# Editing an antibody Fv against Pseudomonas Pal

The target was the peptidoglycan-associated lipoprotein Pal from Pseudomonas.

Target sequence: TTIYYQYYSSYLKPEAKRALEVNSKDLKANGARVVLEGNTDERGTREYNMALGERRAKAVQRYLVLQGVSPAQLELVSYGKERPVATGHDEQSWAQNRRVELRK

Starting heavy (HC) and light (LC) variable domains, each numbered sequentially: VH: QVQLQESGPGLVKPSETLSLTCAVSGYSISGGKRWGWIRQPPGKGLEWIGSISGSWITNYNPSLKSRVTISVDTSKNQFSLKLSSVTAADTAVYYCAGIDIRHYVIENWGQGTLVTVSS VL: QSVLTQPPSVSAAPGQKVTISCSGSSSLMIEGDISWYQQLPGTAPKLLIYDDNKRPSGIPDRFSGSKSGTSATLGITGLQTGDEADYYCGTEDENLIIVFGGGTKLEIK

Folding the sequences together gives this model.
């Protein structure tokens, strides 16, 4: 599952909240551990984007915990801009990179 | 250690542009921080004006957005505030700020400079 | 409209404990990290608490922060006359605008 963000933002969109509600039910039922991987597009410094990735992952964590997922199931990591899924220099590519991935 | 110092005129006439500069020492302005401006009318609370990020993205308080420009001069390691069309309501102590991007807090504050808007 | 609400003032005697509250919308309080600033008379504010409950280096542990639901609290124990100041909570909203509470004046009586 992938949660997408607007440029520069670490706040969850309404559709992201709905997707996380669905995922929380599965996580509560099965107790699986998940790594929350925060990512950004290429714009800005490495340090800035590491921090933004971390904030994005933290926002997902907070919402899942609000939904009843145990913090012990959740690990946070930020890749900043170092793990792009799209390499273009346009909004189409950048939108795909502004994301948190939930990895089992 | 990051140090911030405001400079600029302490008196500005109504309808003119308030212009302040913040000198940054102990840190490169091109580093990872955001740089911001806050004001405090005498006897009142803090009001955030806006900031400029390390990727040069600006974010302005919506109530002031049409009148605010924040910019950076990397060669002088300074950033600035311009607030156009001032009125007496813009009289305040103005602080420049260094904002930590990991925690989104104002880690560094200038000493503040009073700007009075008067005829 | 992004608003953080604080009581206008609180008071206590030296040596006592006081709490200062800060409340706001779900988006500010749950999705945002709460910070606290102390402004001594005639001075610039300084950071007391970040990330809801963490102290920067140099801030004594008699200052504490907590957050539950849509409410955050600054706690100060062992009150000293030098603690008489204005206290502001702060956070960042979804548009990257920093929002301050209205401030709480702490009086030591």
């Amino acid at each position: 599952t992938t949660i997408y963000y607007q440029y520069y933002s670490s706040y969850l969109k309404p559709e992201a909240k709905r997707a996380l509600e669905v995922n929380s039910k599965d996580l509560k039922a099965n107790g699986a551990r998940v790594v929350l991987e925060g990512n950004t597009d290429e714009r800005g410094t490495r340090e800035y984007n590491m921090a933004l990735g971390e904030r994005r992952a933290k926002a997902v964590q907070r919402y899942l915990v609000l939904q009843g997922v145990s913090p012990a199931q959740l690990e946070l990591v930020s890749y900043g801009k170092e793990r792009p899924v799209a390499t273009g220099h346009d909004e189409q590519s950048w939108a795909q990179n502004r994301r948190v991935e939930l990895r089992k | 250690q990051v140090q911030l110092q405001e400079s600029g005129p302490g008196l500005v006439k109504p309808s003119e542009t308030l212009s302040l500069t913040c000198a940054v020492s102990g840190y490169s302005i091109s580093g990872g921080k955001r740089w911001g401006w806050i004001r405090q009318p005498p006897g009142k609370g803090l009001e955030w004006i806006g900031s400029i990020s390390g990727s040069w993205i600006t974010n302005y308080n919506p109530s002031l957005k049409s009148r605010v420009t924040i910019s950076v001069d990397t060669s002088k390691n300074q950033f600035s505030l311009k607030l156009s069309s001032v009125t007496a309501a813009d009289t305040a102590v103005y602080y420049c700020a260094g904002i930590d991007i990991r925690h989104y807090v104002i880690e560094n504050w200038g000493q503040g400079t009073l700007v009075t808007v008067s005829s | 409209q992004s608003v953080l609400t604080q009581p206008p003032s609180v008071s206590a005697a030296p040596g006592q404990k006081v709490t200062i509250s800060c409340s706001g919308s779900s988006s500010l309080m749950i999705e945002g990290d709460i910070s606290w600033y102390q402004q001594l008379p005639g001075t610039a504010p300084k950071l007391l608490i970040y990330d809801d409950n963490k102290r920067p280096s140099g801030i004594p542990d008699r200052f504490s922060g907590s957050k539950s639901g849509t409410s955050a609290t600054l706690g100060i124990t062992g009150l000293q006359t030098g603690d008489e100041a204005d206290y502001y909570c702060g956070t960042e909203d979804e548009n990257l605008i920093i929002v301050f509470g209205g401030g709480t004046k702490l009086e030591i009586k």

All structures and effects described here come from computational predictions of the interface, and none was measured.

## Design 1: HC Ser53Arg, HC Tyr104Phe and LC Glu94Asp

HC Ser53Arg, HC Tyr104Phe and LC Glu94Asp together made a poorer predicted binder than the starting baseline. HC Tyr104 had rested against Pal Arg55 and LC Glu94 against Pal Tyr11, while HC Ser53 had no consistent partner. The variant could not be placed reliably on Pal, leaving the cause unclear.

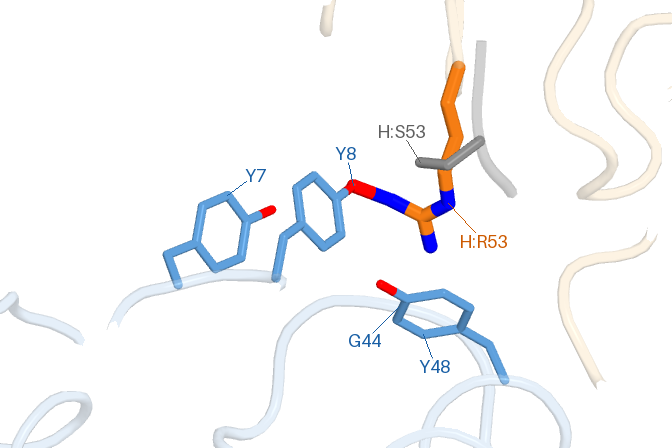
HC Ser53Arg with Pal Tyr7, Tyr8, Gly44 and Tyr48, showing the old side chain in gray, the new in orange and target residues in blue. In every panel, a dashed line is a polar contact in that particular model; the description keeps to bonds found in a majority of the models.

## Design 2: HC His103Gly and LC Glu94Ile

Pairing HC His103Gly with LC Glu94Ile was expected to reduce affinity. In CDR-H3, His103 had only grazed Pal Arg55; in CDR-L3, Glu94 had lain against Pal Tyr11. Glycine may have loosened its loop, but the modelled complex was too uncertain to implicate either edit.

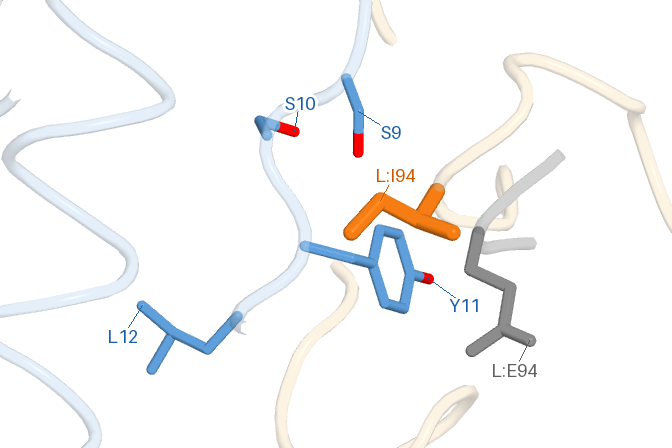
LC Glu94Ile, overlaid on the baseline pose, with Pal Ser9, Ser10, Tyr11 and Leu12.

## Design 3: LC Glu31Gln

With LC Glu31Gln, predicted affinity increased, and this became the baseline. The CDR-L1 glutamate had touched Pal Tyr11, hydrogen-bonded to the Leu12 backbone and used its own backbone to bond with Pal Arg62. Glutamine kept these interactions and added packing against Leu12, but gave up a salt bridge to Pal Lys17. HC Ser55 also reached Pal Gly44.

A neutral amide costs less to remove from water than a carboxylate and can donate hydrogen bonds, which may have outweighed the lost salt bridge.

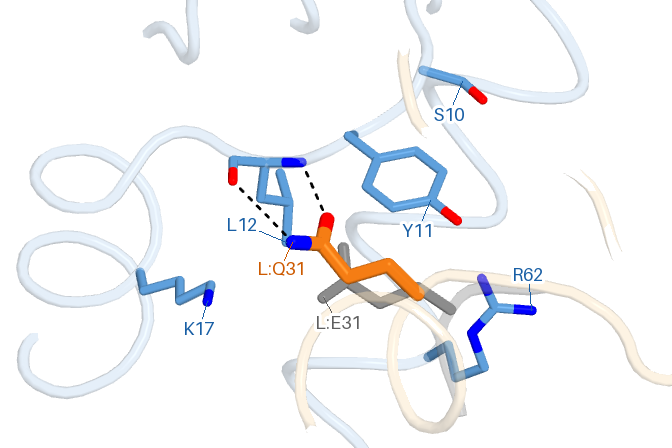
LC Glu31Gln with Pal Ser10, Tyr11, Leu12, Lys17 and Arg62.

## Design 4: HC Ser53Ala and HC Ile101Val

HC Ser53Ala and HC Ile101Val were predicted to strengthen binding, and both were kept. In CDR-H2, alanine settled against Pal Tyr48, which serine had only brushed. In CDR-H3, valine retained isoleucine's contacts with Pal Tyr48 and Ala51 and added Leu52.

HC Arg34 gained a hydrogen bond to Pal Tyr48, HC Arg102 reached Pal Glu54, and HC Trp56 replaced HC Ser55 against Pal Gly44. These small nonpolar side chains perhaps let the loops sit closer to the helix.

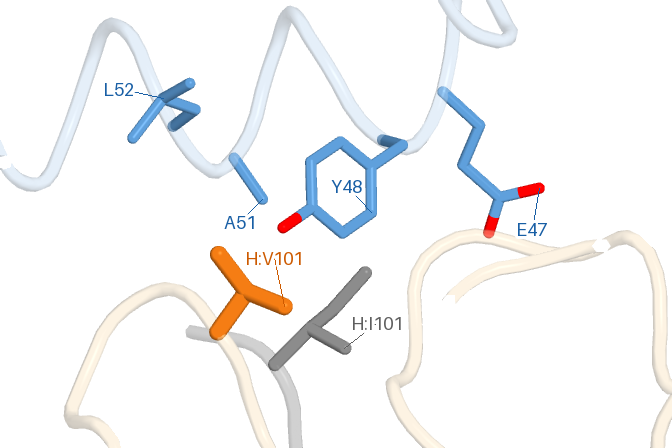
HC Ile101Val with Pal Glu47, Tyr48, Ala51 and Leu52.

## Design 5: HC Ile57Trp

Computed binding went down with HC Ile57Trp, which was dropped. In the baseline, this CDR-H2 isoleucine touched Pal Tyr8 and Tyr48; tryptophan touched Tyr7 and Tyr8 instead. Hydrogen bonds from HC Tyr27 to Pal Glu47 and HC Arg34 to Pal Tyr48 disappeared, as did HC Val101's contact with Pal Leu52. The large ring may have nudged the heavy chain away from the helix.

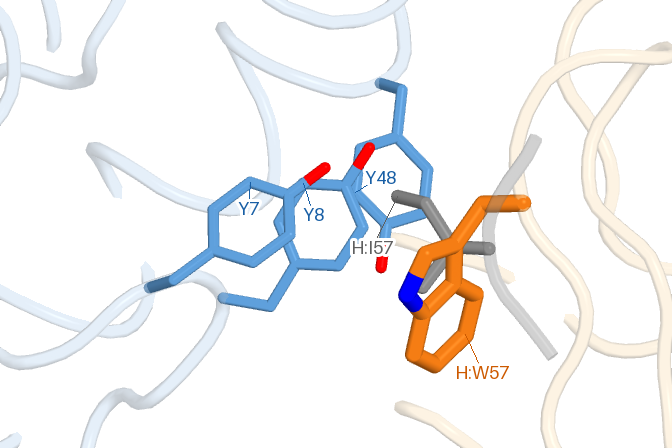
HC Ile57Trp with Pal Tyr7, Tyr8 and Tyr48.

## Design 6: HC Gly32Lys and HC Ala53Ile

Combining HC Gly32Lys and HC Ala53Ile gave a poorer predicted binder, so the baseline stood. In CDR-H1, glycine's backbone hydrogen bond to Pal Glu47 gave way to lysine packing, with no salt bridge. Isoleucine still touched Pal Tyr48. The neighbouring contacts lost in design 5 vanished again, suggesting crowding by one or both side chains.

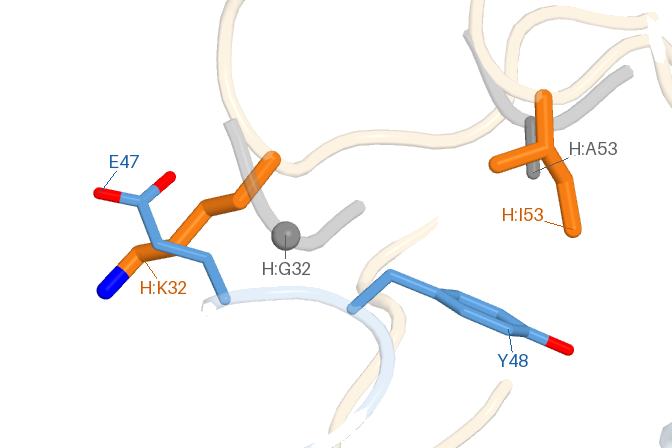
HC Ala53Ile and HC Gly32Lys with Pal Glu47 and Tyr48.

## Design 7: HC Arg102Gln, HC His103Glu and LC Ile30Asp

HC Arg102Gln, HC His103Glu and LC Ile30Asp sharply decreased predicted affinity and were discarded. HC Gln102 still touched Pal Ala51 and bonded to Arg55, exchanging packing against Pal Glu54 for a hydrogen bond. HC Glu103 traded a backbone bond to Pal Arg55 for a salt bridge with Lys58.

LC Asp30 lost isoleucine's backbone bond to Pal Arg62 and merely skimmed Lys17, while HC Trp56 left Pal Gly44. The new salt bridge apparently could not offset the other changes.

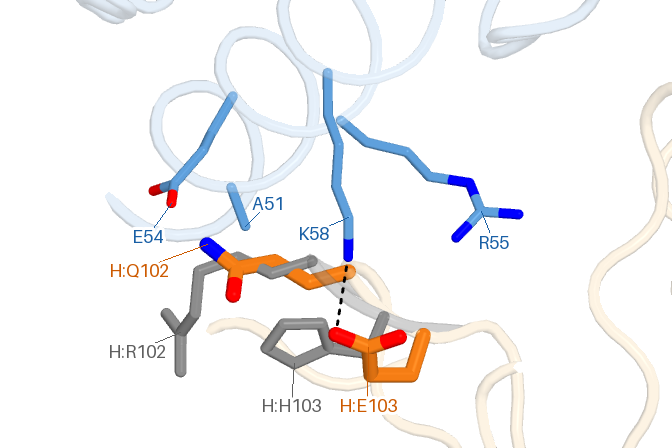
HC Arg102Gln and HC His103Glu with Pal Ala51, Glu54, Arg55 and Lys58.

## Design 8: HC Tyr104His

HC Tyr104His was expected to reduce affinity greatly, and tyrosine stayed. It had lain against Pal Arg55, and an electron-rich aromatic ring suits arginine's flat, positive group. Histidine's smaller ring may be a weaker partner, although no dependable binding geometry emerged to confirm this.

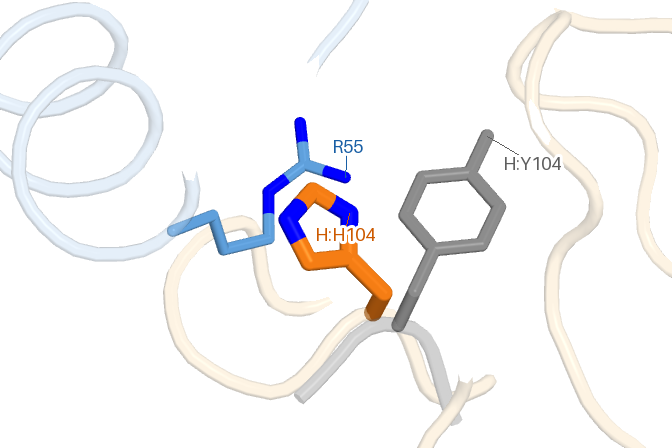
HC Tyr104His with Pal Arg55.

## Design 9: HC Trp56His, LC Leu28Phe and LC Glu94Ile

Computed binding went down steeply with HC Trp56His, LC Leu28Phe and LC Glu94Ile, and none was retained. HC Trp56 had covered Pal Gly44 and Thr45, a surface histidine might cover less well. LC Glu94 had leaned on Pal Tyr11, and LC Leu28 had just reached it. The variant's placement was too uncertain to explain the loss.

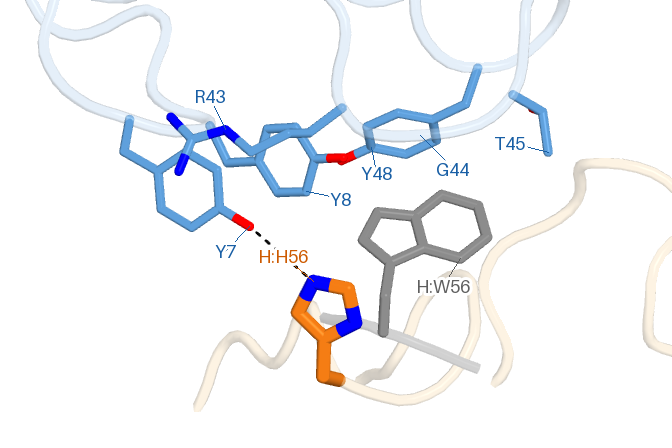
HC Trp56His with Pal Tyr7, Tyr8, Arg43, Gly44, Thr45 and Tyr48.

## Design 10: LC Leu28Ile

LC Leu28Ile left predicted affinity essentially unchanged, so leucine remained. Both isomers made only glancing contact with Pal Tyr11, which probably explains why their branching mattered little at this CDR-L1 position.

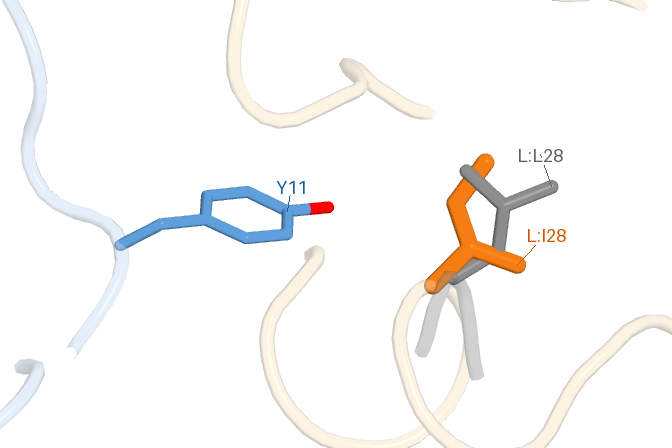
LC Leu28Ile with Pal Tyr11.

## Design 11: HC Gly32Ala, HC Arg34Asp and HC Ile99Val

HC Gly32Ala, HC Arg34Asp and HC Ile99Val produced a much better predicted binder, which became the baseline. Alanine replaced glycine's backbone bond to Pal Glu47 with packing. Aspartate, like arginine, touched and hydrogen-bonded to Pal Tyr48; a short carboxylate is a good acceptor for a tyrosine hydroxyl. HC position 99 had no lasting target contact either way.

The HC Ser30 backbone now bonded to Pal Thr45, and HC Ser55 bonded to Pal Tyr8 and touched Arg43. HC Tyr27, Ala53 and Trp56 lost their contacts with Pal Glu47, Tyr48 and Gly44, respectively. This suggested a resettling of the heavy chain that could not be credited to any one edit.

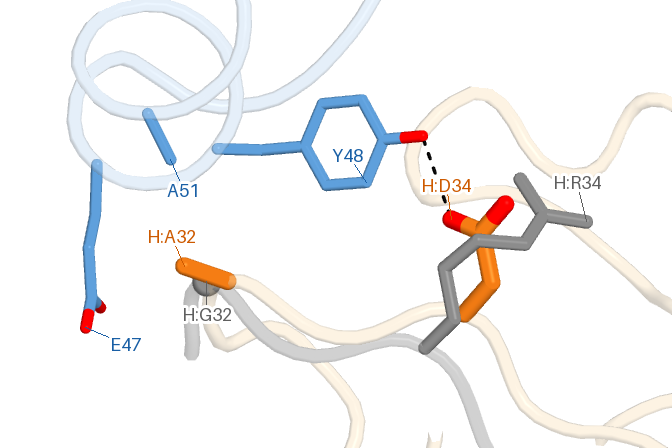
HC Gly32Ala and HC Arg34Asp with Pal Glu47, Tyr48 and Ala51.

## Design 12: HC Ala32Ile, LC Gln31Trp and LC Asp93Gln

HC Ala32Ile, LC Gln31Trp and LC Asp93Gln were predicted to weaken binding severely and were set aside. HC Ala32 had sat against Pal Glu47, LC Gln31 had fitted beside Pal Tyr11 and Leu12, and LC Asp93 had hardly reached Tyr11. Added bulk was a plausible cause, but there was no trustworthy model of the complex to check.

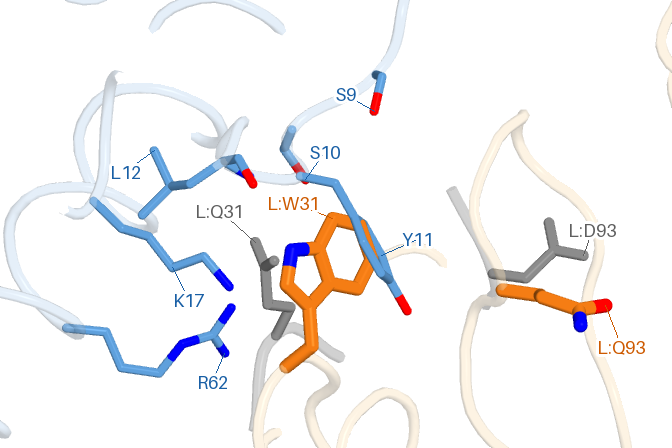
LC Gln31Trp and LC Asp93Gln, overlaid on the baseline pose, with Pal Ser9, Ser10, Tyr11, Leu12, Lys17 and Arg62.

## Design 13: HC Tyr104Arg

Predicted affinity decreased with HC Tyr104Arg, leaving the baseline unchanged. Arginine still lay against Pal Arg55, but brought a like charge close to it. LC Glu92 also lost its salt bridge to that residue and its packing against Pal Tyr11. Together with the histidine result, this suggested a preference for a large, neutral aromatic ring.

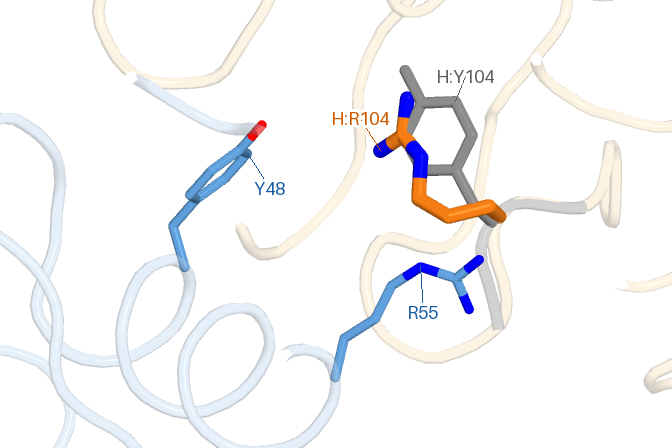
HC Tyr104Arg with Pal Tyr48 and Arg55.

## Design 14: LC Glu92Pro

LC Glu92Pro was expected to reduce affinity and was not kept. Proline preserved the CDR-L3 backbone bond to Pal Tyr11 but lost glutamate's packing there and its salt bridge with Pal Arg55. The HC Val101 backbone gained a bond to that arginine, while HC Ser30 and Ser55 lost their recent contacts. The glutamate may have helped hold both chains in position.

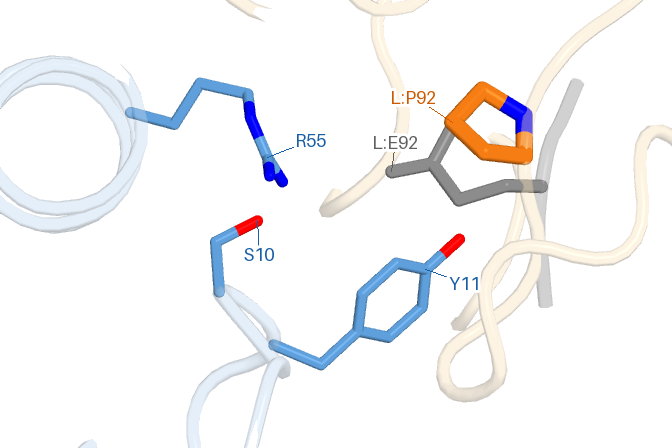
LC Glu92Pro with Pal Ser10, Tyr11 and Arg55.

## Design 15: HC Ser30Leu, HC Lys33Tyr and HC Val105Ser

Computed binding went up with HC Ser30Leu, HC Lys33Tyr and HC Val105Ser, and all were carried forward. In CDR-H1, leucine kept the backbone bond to Pal Thr45 and added nonpolar contact with it. HC position 33 still only brushed Pal Tyr48, and HC position 105 had no persistent partner. HC Tyr27 regained its bond to Pal Glu47. Leucine's packing may have helped, though it was never tested alone.

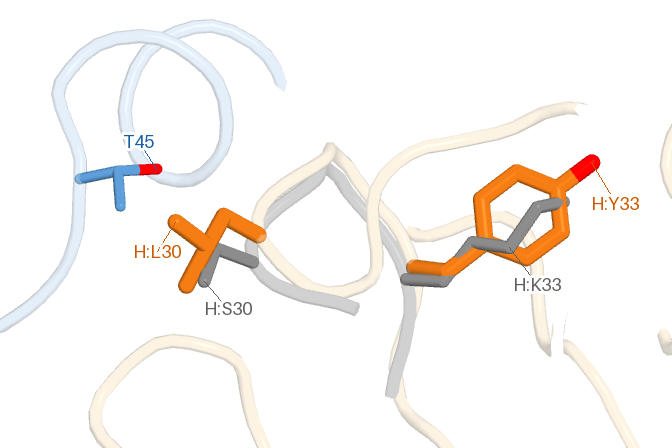
HC Ser30Leu and HC Lys33Tyr with Pal Thr45.

## Design 16: LC Leu96Gly

LC Leu96Gly was expected to enhance affinity and became the baseline. Removing this CDR-L3 side chain nearly erased its contact with Pal Tyr8, and HC His103 lost its backbone bond to Pal Arg55. However, HC Ala53 and Ser55 now met Pal Tyr7, and the HC Gly54 backbone bonded to Pal Tyr48. The freed space may have let CDR-H2 fit better.

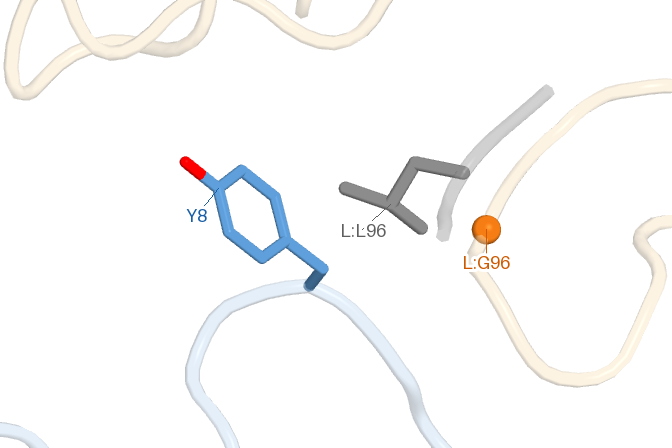
LC Leu96Gly with Pal Tyr8.

## Design 17: HC Ala53Met, HC Gly54Leu and HC Arg102Ile

HC Ala53Met, HC Gly54Leu and HC Arg102Ile were predicted to weaken binding and were rejected. Methionine touched Pal Tyr48 instead of Tyr7. Leucine contacted Pal Gly44 and Tyr48 but lost glycine's backbone bond. Isoleucine kept arginine's packing against Pal Ala51 and Glu54 without the salt bridge to Glu54. The added nonpolar surface seemingly did not repay these polar losses.

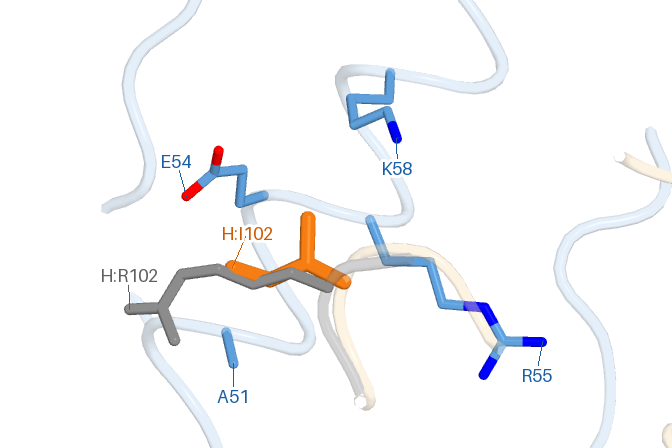
HC Arg102Ile with Pal Ala51, Glu54, Arg55 and Lys58.

## The resulting Fv

Design 16 was the best overall, a far better predicted binder than the start, with a confidently modelled interface. It carried HC Ser30Leu, Gly32Ala, Lys33Tyr, Arg34Asp, Ser53Ala, Ile99Val, Ile101Val and Val105Ser, plus LC Glu31Gln and Leu96Gly.

Final sequences: VH: QVQLQESGPGLVKPSETLSLTCAVSGYSILGAYDWGWIRQPPGKGLEWIGSIAGSWITNYNPSLKSRVTISVDTSKNQFSLKLSSVTAADTAVYYCAGVDVRHYSIENWGQGTLVTVSS VL: QSVLTQPPSVSAAPGQKVTISCSGSSSLMIQGDISWYQQLPGTAPKLLIYDDNKRPSGIPDRFSGSKSGTSATLGITGLQTGDEADYYCGTEDENGIIVFGGGTKLEIK

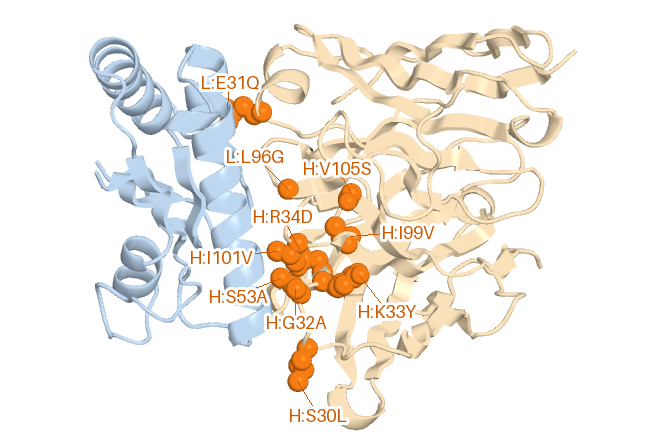
The whole final complex, with Pal in pale blue, the Fv in pale orange and side chains that differ from the start as orange spheres.

## What Pal wants from a binder

Around Pal Glu47, Tyr48, Ala51 and Leu52, the predictions favored compact side chains: alanine at HC 32 and 53, valine at HC 101 and a hydrogen-bonding aspartate at HC 34. Glycine at HC 54 supplied a backbone bond, and leucine was accommodated at HC 30 beside Pal Thr45. These choices came from combined edits, so their individual value remained uncertain.

On Pal's charged face, the predictions favored tyrosine at HC 104 and glutamate at LC 92, both against Arg55. In the final model, LC Asp33 paired with Pal Arg55 and Arg62, LC Asp51 with Pal Lys58, and HC Arg102 with Pal Glu54, while HC His103 hydrogen-bonded to Pal Lys58.

Along Pal's loop from Tyr7 to Leu12, the predictions favored neutral glutamine at LC 31, glycine at LC 96 and isoleucine over tryptophan at HC 57. LC Glu94 lay against Pal Tyr11 and was replaced only in poorer multi-edit designs. The predictions argued against bulk near Pal Tyr48, positive charge beside Pal Arg55, and adding a contact at the expense of its neighbours.